# Side chain choices in a minibinder against YjbR

The starting design is a 68-residue minibinder that lays two helices against a mostly loop-lined surface of the YjbR protein.

Target sequence: MSAPGDVRPEILDRLRPICRQLPETYEEPAWIGVRWRIRKRTIAHVYTADPARTLSYPRHPVIGEDPTLLTFRVPPDDLDGLVGTGFPFFRAGWGHNVAGAVLGDHTDWTEIAELLTDSYCEMAPKFLAARISAL

Starting design: SDPRVDELYDQLSKLQDKMQETIEGLRKQGASPGQIKKRMYQFYDEMAKLFGELAVAKVEAAAKRAAQ

Structure prediction before any mutation:
């Protein structure tokens, strides 16, 4: 029996290379699932949601029973625009700068990599973020 | 920004830190998957209460802006 909130290995295999390239970012087990942080700030958190308990993600026919959710930071002014594009994005609900995406076979991993890089730049010290923007 | 909404976001952040520390402790103690799941559900209930308060606070903040 898997632990509550366990993330499928194939999704972790996609997320890990994205996050490892971000300077000083570390991976750790979260209270549910896995998270990546820079200093003491979370840039990405992935977990398998319990649909009965998680209130702030979209219901969509393409989603199986236990959806995999990724949450990440966005500039507060960009949140409405991202959520407005619709599925797979949603407002995570616990922060003014937190968005989410439902991950699965539909996922555009190039887009996720860009969003997680942007999340990193929002959370990281300016000098580290400037290195990413220069690339 | 609305001060009550900002306060509730702060409370949610602190609750998430508490969730992390509590579950890390249970794992280090060798708690069973069932024990961890039970505690996670208690945290879901605590989160749901704060989300309810936040939803009300957001409606009230929007009403104040519309009245200006």
């Amino acid at each position: 029996m898997s632990a509550p909130g366990d993330v499928r290995p194939e999704i972790l295999d996609r997320l890990r290379p994205i996050c490892r390239q971000l300077p000083e970012t570390y991976e750790e087990p979260a209270w549910i699932g896995v998270r990546w942080r820079i200093r003491k700030r979370t840039i990405a958190h992935v977990y398998t949601a319990d649909p009965a308990r998680t209130l702030s993600y979209p219901r969509h026919p393409v989603i199986g029973e236990d959806p995999t959710l990724l949450t990440f930071r966005v500039p507060p002014d960009d949140l409405d625009g991202l959520v407005g594009t619709g599925f797979p994005f949603f407002r995570a609900g616990w922060g003014h700068n937190v968005a989410g995406a439902v991950l699965g076979d539909h996922t555009d991993w190039t887009e996720i990599a860009e969003l997680l890089t942007d999340s990193y730049c929002e959370m990281a010290p300016k000098f580290l973020a400037a290195r990413i923007s220069a690339l | 920004s609305d001060p009550r909404v900002d306060e509730l976001y702060d409370q949610l952040s602190k609750l998430q830190d508490k969730m992390q520390e509590t579950i890390e402790g249970l794992r280090k103690q060798g708690a069973s998957p069932g024990q961890i799941k039970k505690r996670m559900y208690q945290f879901y209930d605590e989160m749901a209460k704060l989300f309810g308060e936040l939803a009300v606070a957001k409606v009230e903040a929007a009403a104040k802006r519309a009245a200006q």

The binder's Met19, Ile23, Met40 and Tyr44 gather around target Trp31, while its Tyr9, Leu12, Gln16 and Phe51 meet target Trp94. All structures and binding outcomes here are computational estimates, and none has been measured. Each mutant changes the binder and is compared with its parent, the best design so far.

## Around the target's Trp31 and N-terminus

Glutamine 20 to methionine has a large predicted cost in affinity. Gln20, on helix 1, hydrogen-bonds to the backbone of target Pro29 and Trp31. The mutant cannot be placed reliably, plausibly because methionine has no side-chain donor to replace those bonds.

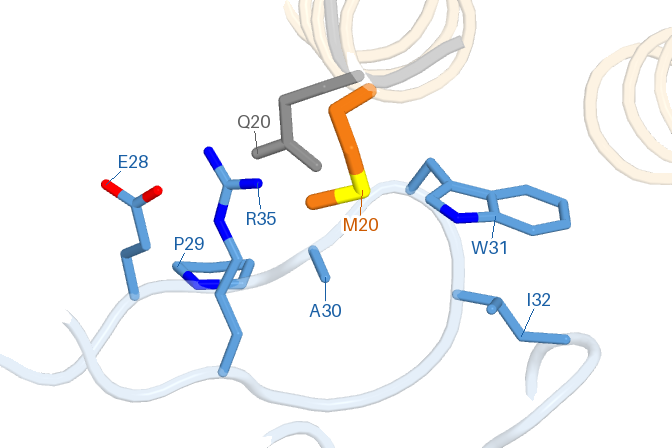
Glutamine 20 (gray) to methionine (orange), overlaid on the parent's pose, with target Pro29, Trp31 and Arg35 in blue. Only one of the repeated predictions is pictured each time, with dashes for its possible hydrogen bonds; the description keeps to bonds found in a majority of the models.

Methionine 40 to threonine with tyrosine 44 to leucine probably makes no real difference to modelled affinity. Both smaller helix 2 residues still reach target Trp31, which may explain why losing position 40's contact with target Ile32, and hydrogen bonds elsewhere, is tolerated. The parent stays.

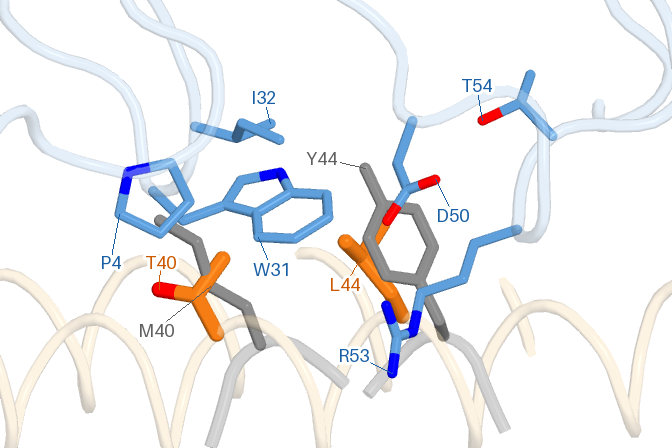
Methionine 40 to threonine and tyrosine 44 to leucine, beside target Trp31 and Arg53.

Carrying proline 33 to tyrosine, the binder is predicted to bind like the parent. Pro33, on helix 2, only grazes target Pro4, whereas tyrosine rests against target Ala3 and Pro4. The extra contact brings no evident benefit and is not kept.

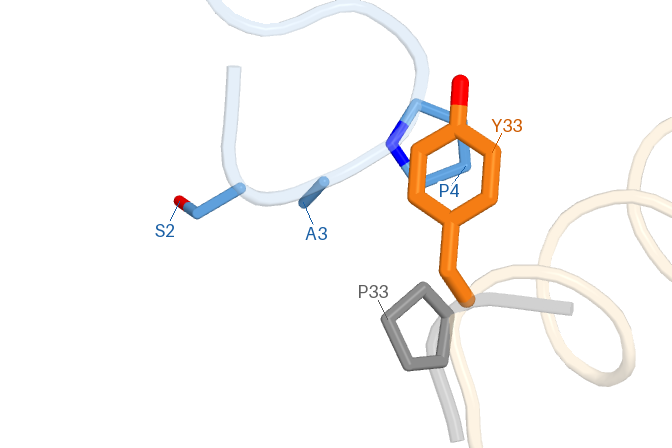
Proline 33 to tyrosine, near target Ser2, Ala3 and Pro4.

For glutamine 20 to asparagine with methionine 40 to lysine, the prediction is a large loss of affinity. One change shortens a hydrogen-bonding side chain, and the other brings charge to the target's nonpolar Pro4, Trp31 and Ile32. No dependable binding mode emerges, and either could be responsible.

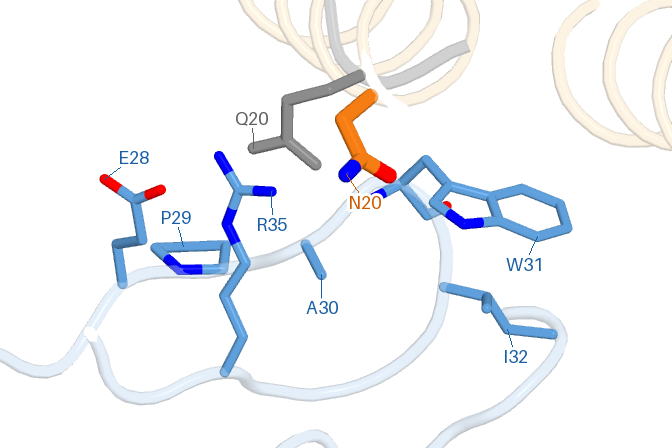
Glutamine 20 to asparagine, overlaid on the parent's pose near target Pro29 and Trp31.

## The patches at target Trp31 and Trp94

Methionine 40 to lysine with phenylalanine 51 to glutamine is expected to weaken binding sharply. In the parent, these helix 2 residues cover target Trp31 and Trp94 respectively. Making both polar may remove too much hydrophobic packing, though the mutant's placement is uncertain.

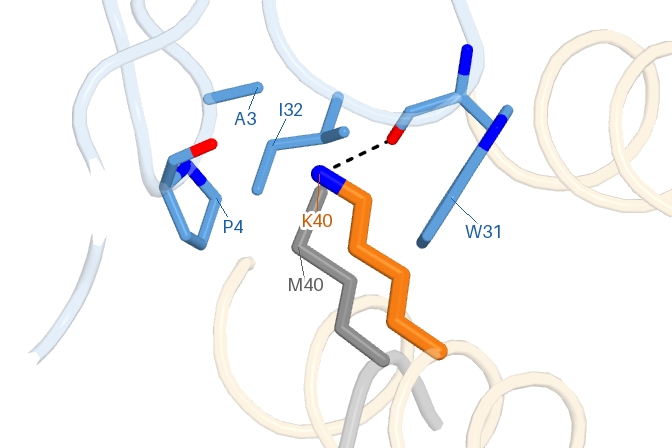
Methionine 40 to lysine, with target Pro4, Trp31 and Ile32.

With glutamine 16 to methionine and lysine 64 to arginine, predicted binding matches the parent's. Methionine lies against target Trp94 as glutamine does, and neither residue at position 64 holds a steady target contact. Neither change is kept.

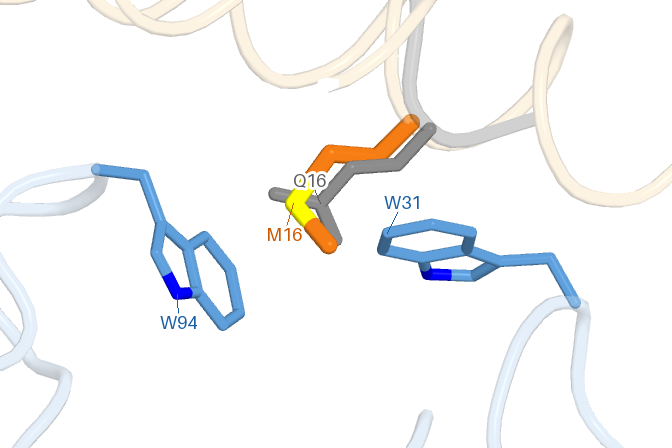
Glutamine 16 to methionine, near target Trp31 and Trp94.

Glutamine 16 to tyrosine with phenylalanine 51 to tyrosine gives a large computed loss of affinity. Both original residues touch target Trp94, so added bulk might crowd it, but there is no trustworthy pose to confirm this.

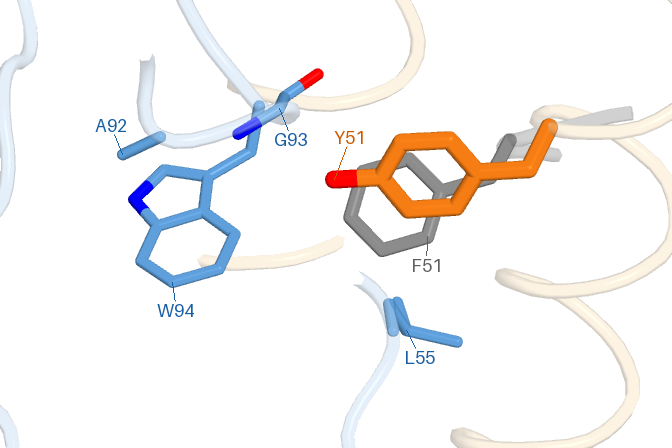
Phenylalanine 51 to tyrosine, beside target Leu55, Gly93 and Trp94.

Methionine 40 to glutamine with tyrosine 44 to isoleucine reads as a large gain in predicted affinity. Gln40 still packs against target Trp31 and Ile32, and adds a hydrogen bond to the Trp31 backbone as binder Arg27 loses its own. Ile44 keeps tyrosine's contacts with target Trp31 and Arg53, and binder Phe43 now reaches that tryptophan too. The new bond and the repacking could both help, and the pair enters the parent together.

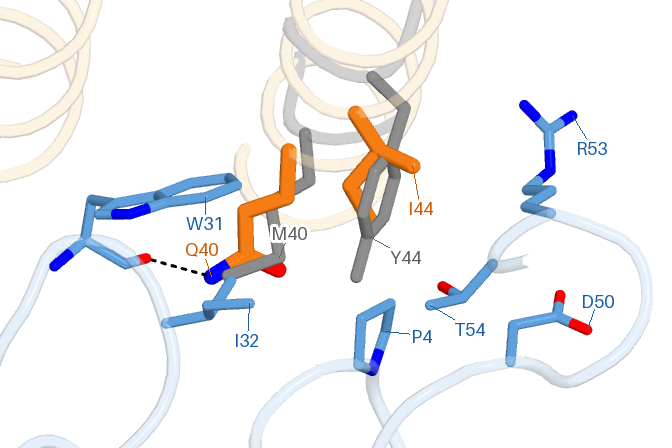
Methionine 40 to glutamine and tyrosine 44 to isoleucine, with target Trp31, Ile32 and Arg53.

Carrying methionine 47 to alanine, the binder is predicted to bind better than the parent. Met47, on helix 2, only brushes target Trp94, yet alanine sits against it, and binder Met19 gains contact with it as well. The smaller side chain may let the ring settle closer. Ala47 is carried forward.

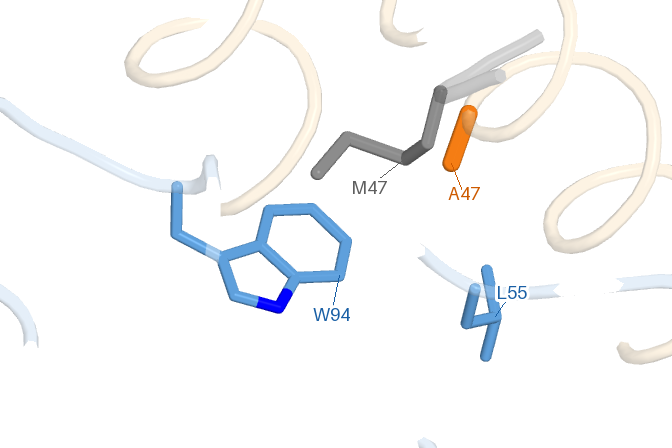
Methionine 47 to alanine, beside target Leu55 and Trp94.

## The backbone of the target's loops

For methionine 19 to valine with glutamine 20 to isoleucine, the predicted outcome is far weaker binding. Met19 spans both target tryptophans, and Gln20 bonds to the target backbone. The branched replacements lack that reach and polarity, which may be why no convincing complex forms.

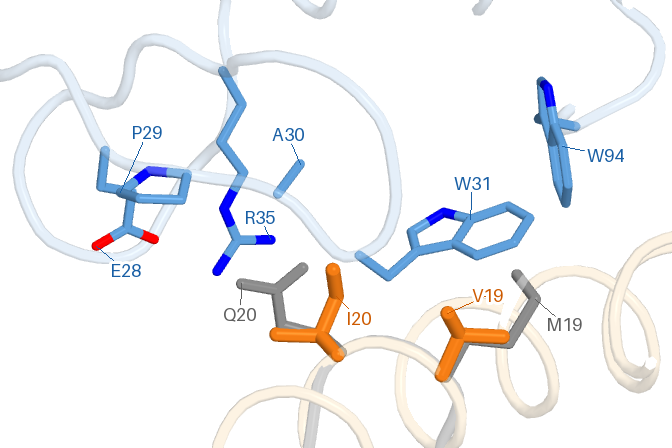
Methionine 19 to valine and glutamine 20 to isoleucine, overlaid on the parent's pose by target Trp31 and Trp94.

Isoleucine 23 to leucine with lysine 37 to glutamine is expected to lower affinity. The new residues keep the old contacts, with target Trp31 and Pro4 respectively. Farther away, binder Tyr9 trades target Trp94 for Gly93, but the contacts offer no clear explanation.

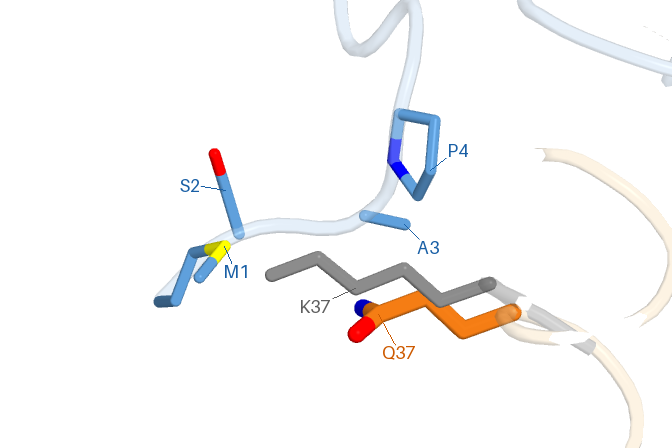
Lysine 37 to glutamine, near target Ser2, Ala3 and Pro4.

With glutamine 20 to histidine and phenylalanine 51 to histidine, the binder is modelled to bind like the parent. His20 keeps the backbone bond to target Trp31 but not Pro29. His51 gives up target Leu55 and Ser56 and bonds to the backbone of target Gly93. These trades may cancel, and the parent stays.

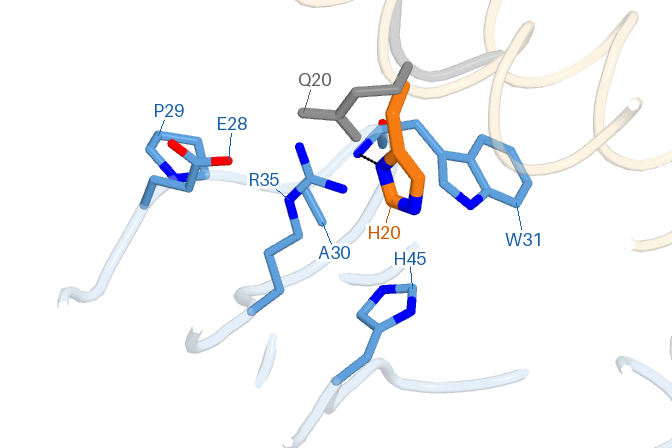
Glutamine 20 to histidine, with target Ala30, Trp31 and Arg35.

Glutamine 20 to asparagine alone brings a large predicted loss of affinity. The amide sits one carbon closer to the helix and, in this parent, may struggle to reproduce the bonds to target Pro29 and Trp31. The mutant's binding mode is unresolved.

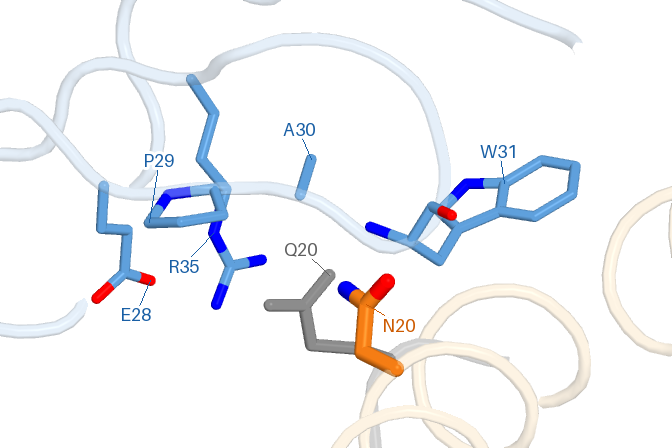
Glutamine 20 to asparagine, superimposed on the parent's pose beside target Pro29 and Trp31.

Glutamine 20 to isoleucine with phenylalanine 43 to leucine is expected to cut affinity steeply. Gln20 bonds to target Trp31 and Phe43 leans on it, so both changes may loosen the same site. No reliable pose is available to check.

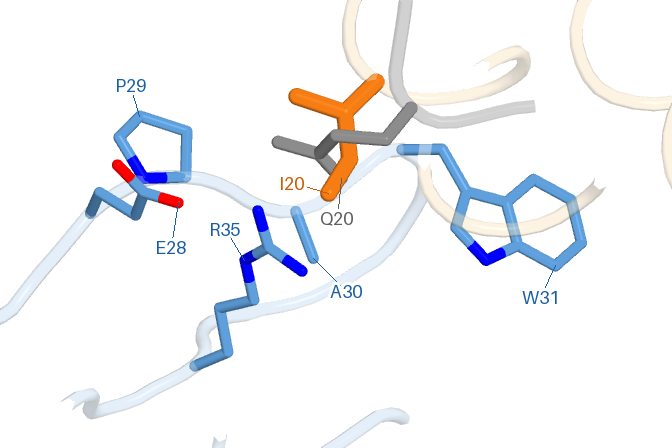
Glutamine 20 to isoleucine, near target Pro29, Trp31 and Arg35.

Carrying glutamine 40 to lysine and phenylalanine 51 to glutamine, the binder is predicted to bind worse than the parent. Lys40 loses the backbone bond to target Trp31 and hardly reaches that patch. Gln51 bonds to the backbone of target Gly93 but leaves target Leu55, Ser56 and Trp94. The new bond apparently cannot cover the losses.

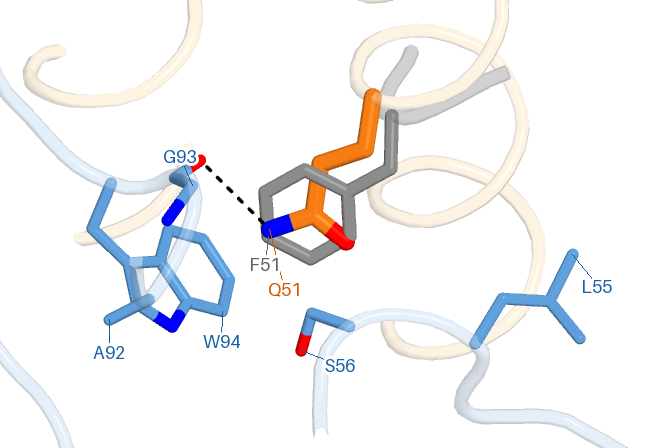
Phenylalanine 51 to glutamine, with target Leu55, Gly93 and Trp94.

For glutamine 20 to asparagine with tyrosine 41 to leucine, computed affinity falls a long way. Tyr41 lies against target Pro4 and Arg53, while the mutant has no credible placement. Asn20 alone does similar harm, so leucine's effect is unclear.

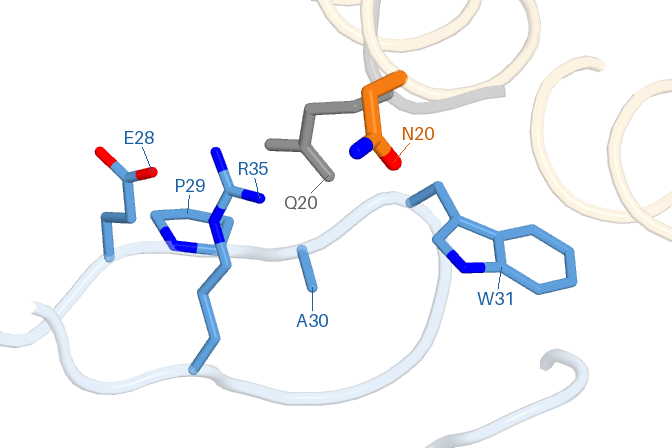
Glutamine 20 to asparagine, laid over the parent's pose near target Trp31 and Arg35.

Glutamine 20 to phenylalanine with isoleucine 23 to tyrosine reads as a large loss in predicted affinity. Both rings touch target Ala30 and Trp31, but the bonds from binder positions 20 and 27 to the target backbone disappear. Extra packing seems a poor substitute for them.

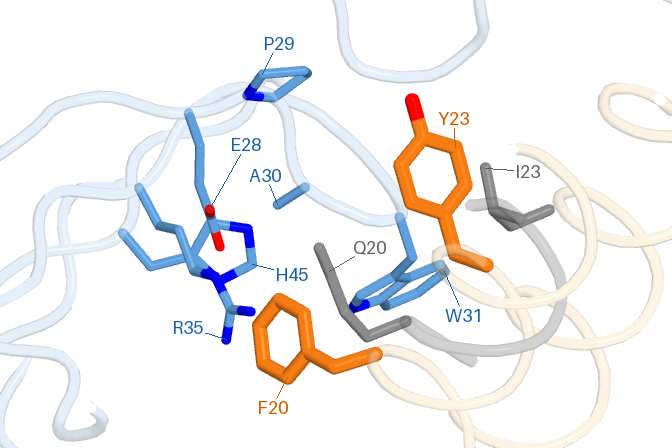
Glutamine 20 to phenylalanine and isoleucine 23 to tyrosine, beside target Ala30 and Trp31.

With glutamine 20 to glycine and aspartate 45 to serine, the binder is modelled to bind far worse than the parent. Glycine forfeits the backbone bonds, and serine drops the salt bridge to target Arg53. A new bridge from binder Asp17 to target Arg35 does not appear to compensate.

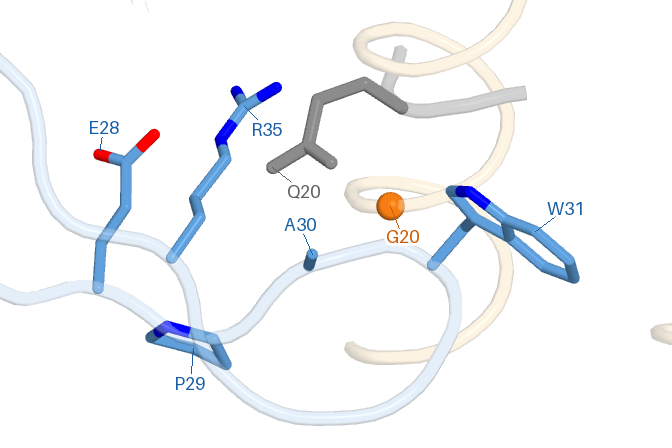
Glutamine 20 to glycine, with target Ala30, Trp31 and Arg35.

For glutamine 20 to asparagine with phenylalanine 51 to glutamine, the prediction is a gain of affinity. Asn20 loses the bond to target Pro29 but keeps the one to Trp31. Gln51 gives up target Leu55 and Ser56, stays against Trp94 and bonds to the Gly93 backbone. Since Asn20 alone fares badly in the same parent, Gln51 makes the difference, perhaps by steadying a pose that the shorter amide can use. Both changes are kept.

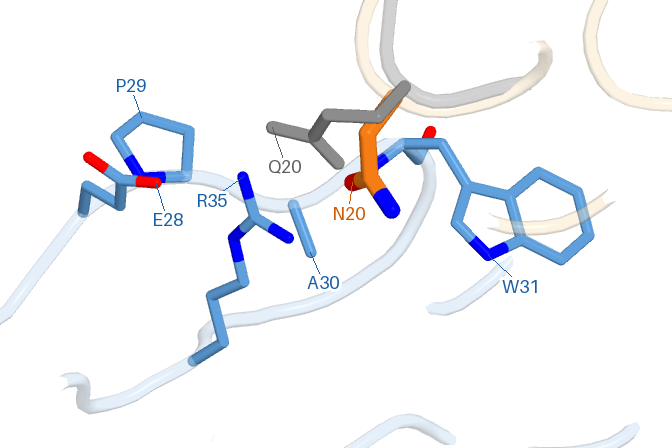
Glutamine 20 to asparagine, beside target Trp31 and Arg35.

## The whole interface

The best design carries Asn20, Gln40, Ile44, Ala47 and Gln51. Its interface is modelled with confidence, and it is predicted to bind far better than the start.

Final design: SDPRVDELYDQLSKLQDKMNETIEGLRKQGASPGQIKKRQYQFIDEAAKLQGELAVAKVEAAAKRAAQ

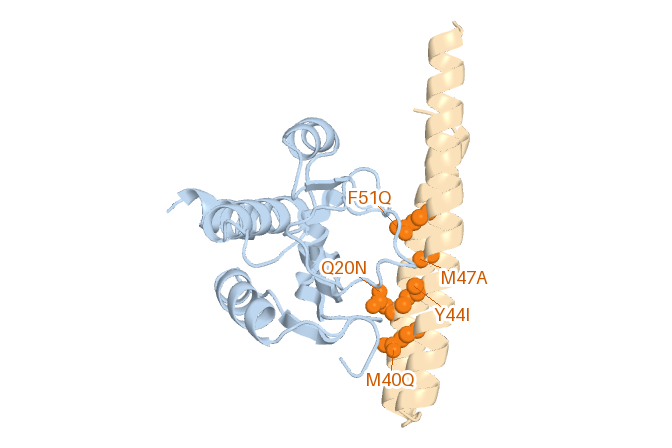
The final complex, with the target pale blue, the binder pale orange and side chains that differ from the start as orange spheres.

The predictions favor a binder that surrounds the target's Trp31 and Trp94 while hydrogen-bonding to the nearby backbone. Hydrophobic binder residues at 19, 23, 43 and 44 cover the first ring. The binder's Tyr9, Leu12, Gln16 and Met19 meet the second, where a small residue at 47 does better than methionine. Binder Asp45 retains its salt bridge to target Arg53, though no mutant isolates its value.

At binder positions 20, 40 and 51, the predictions favor neutral hydrogen-bonding side chains in particular combinations: Gln40 with Ile44, and Asn20 with Gln51. They disfavor Asn20 alongside Phe51, as well as every mutant with a nonpolar residue or glycine at 20, lysine at 40, or tyrosines at both 16 and 51.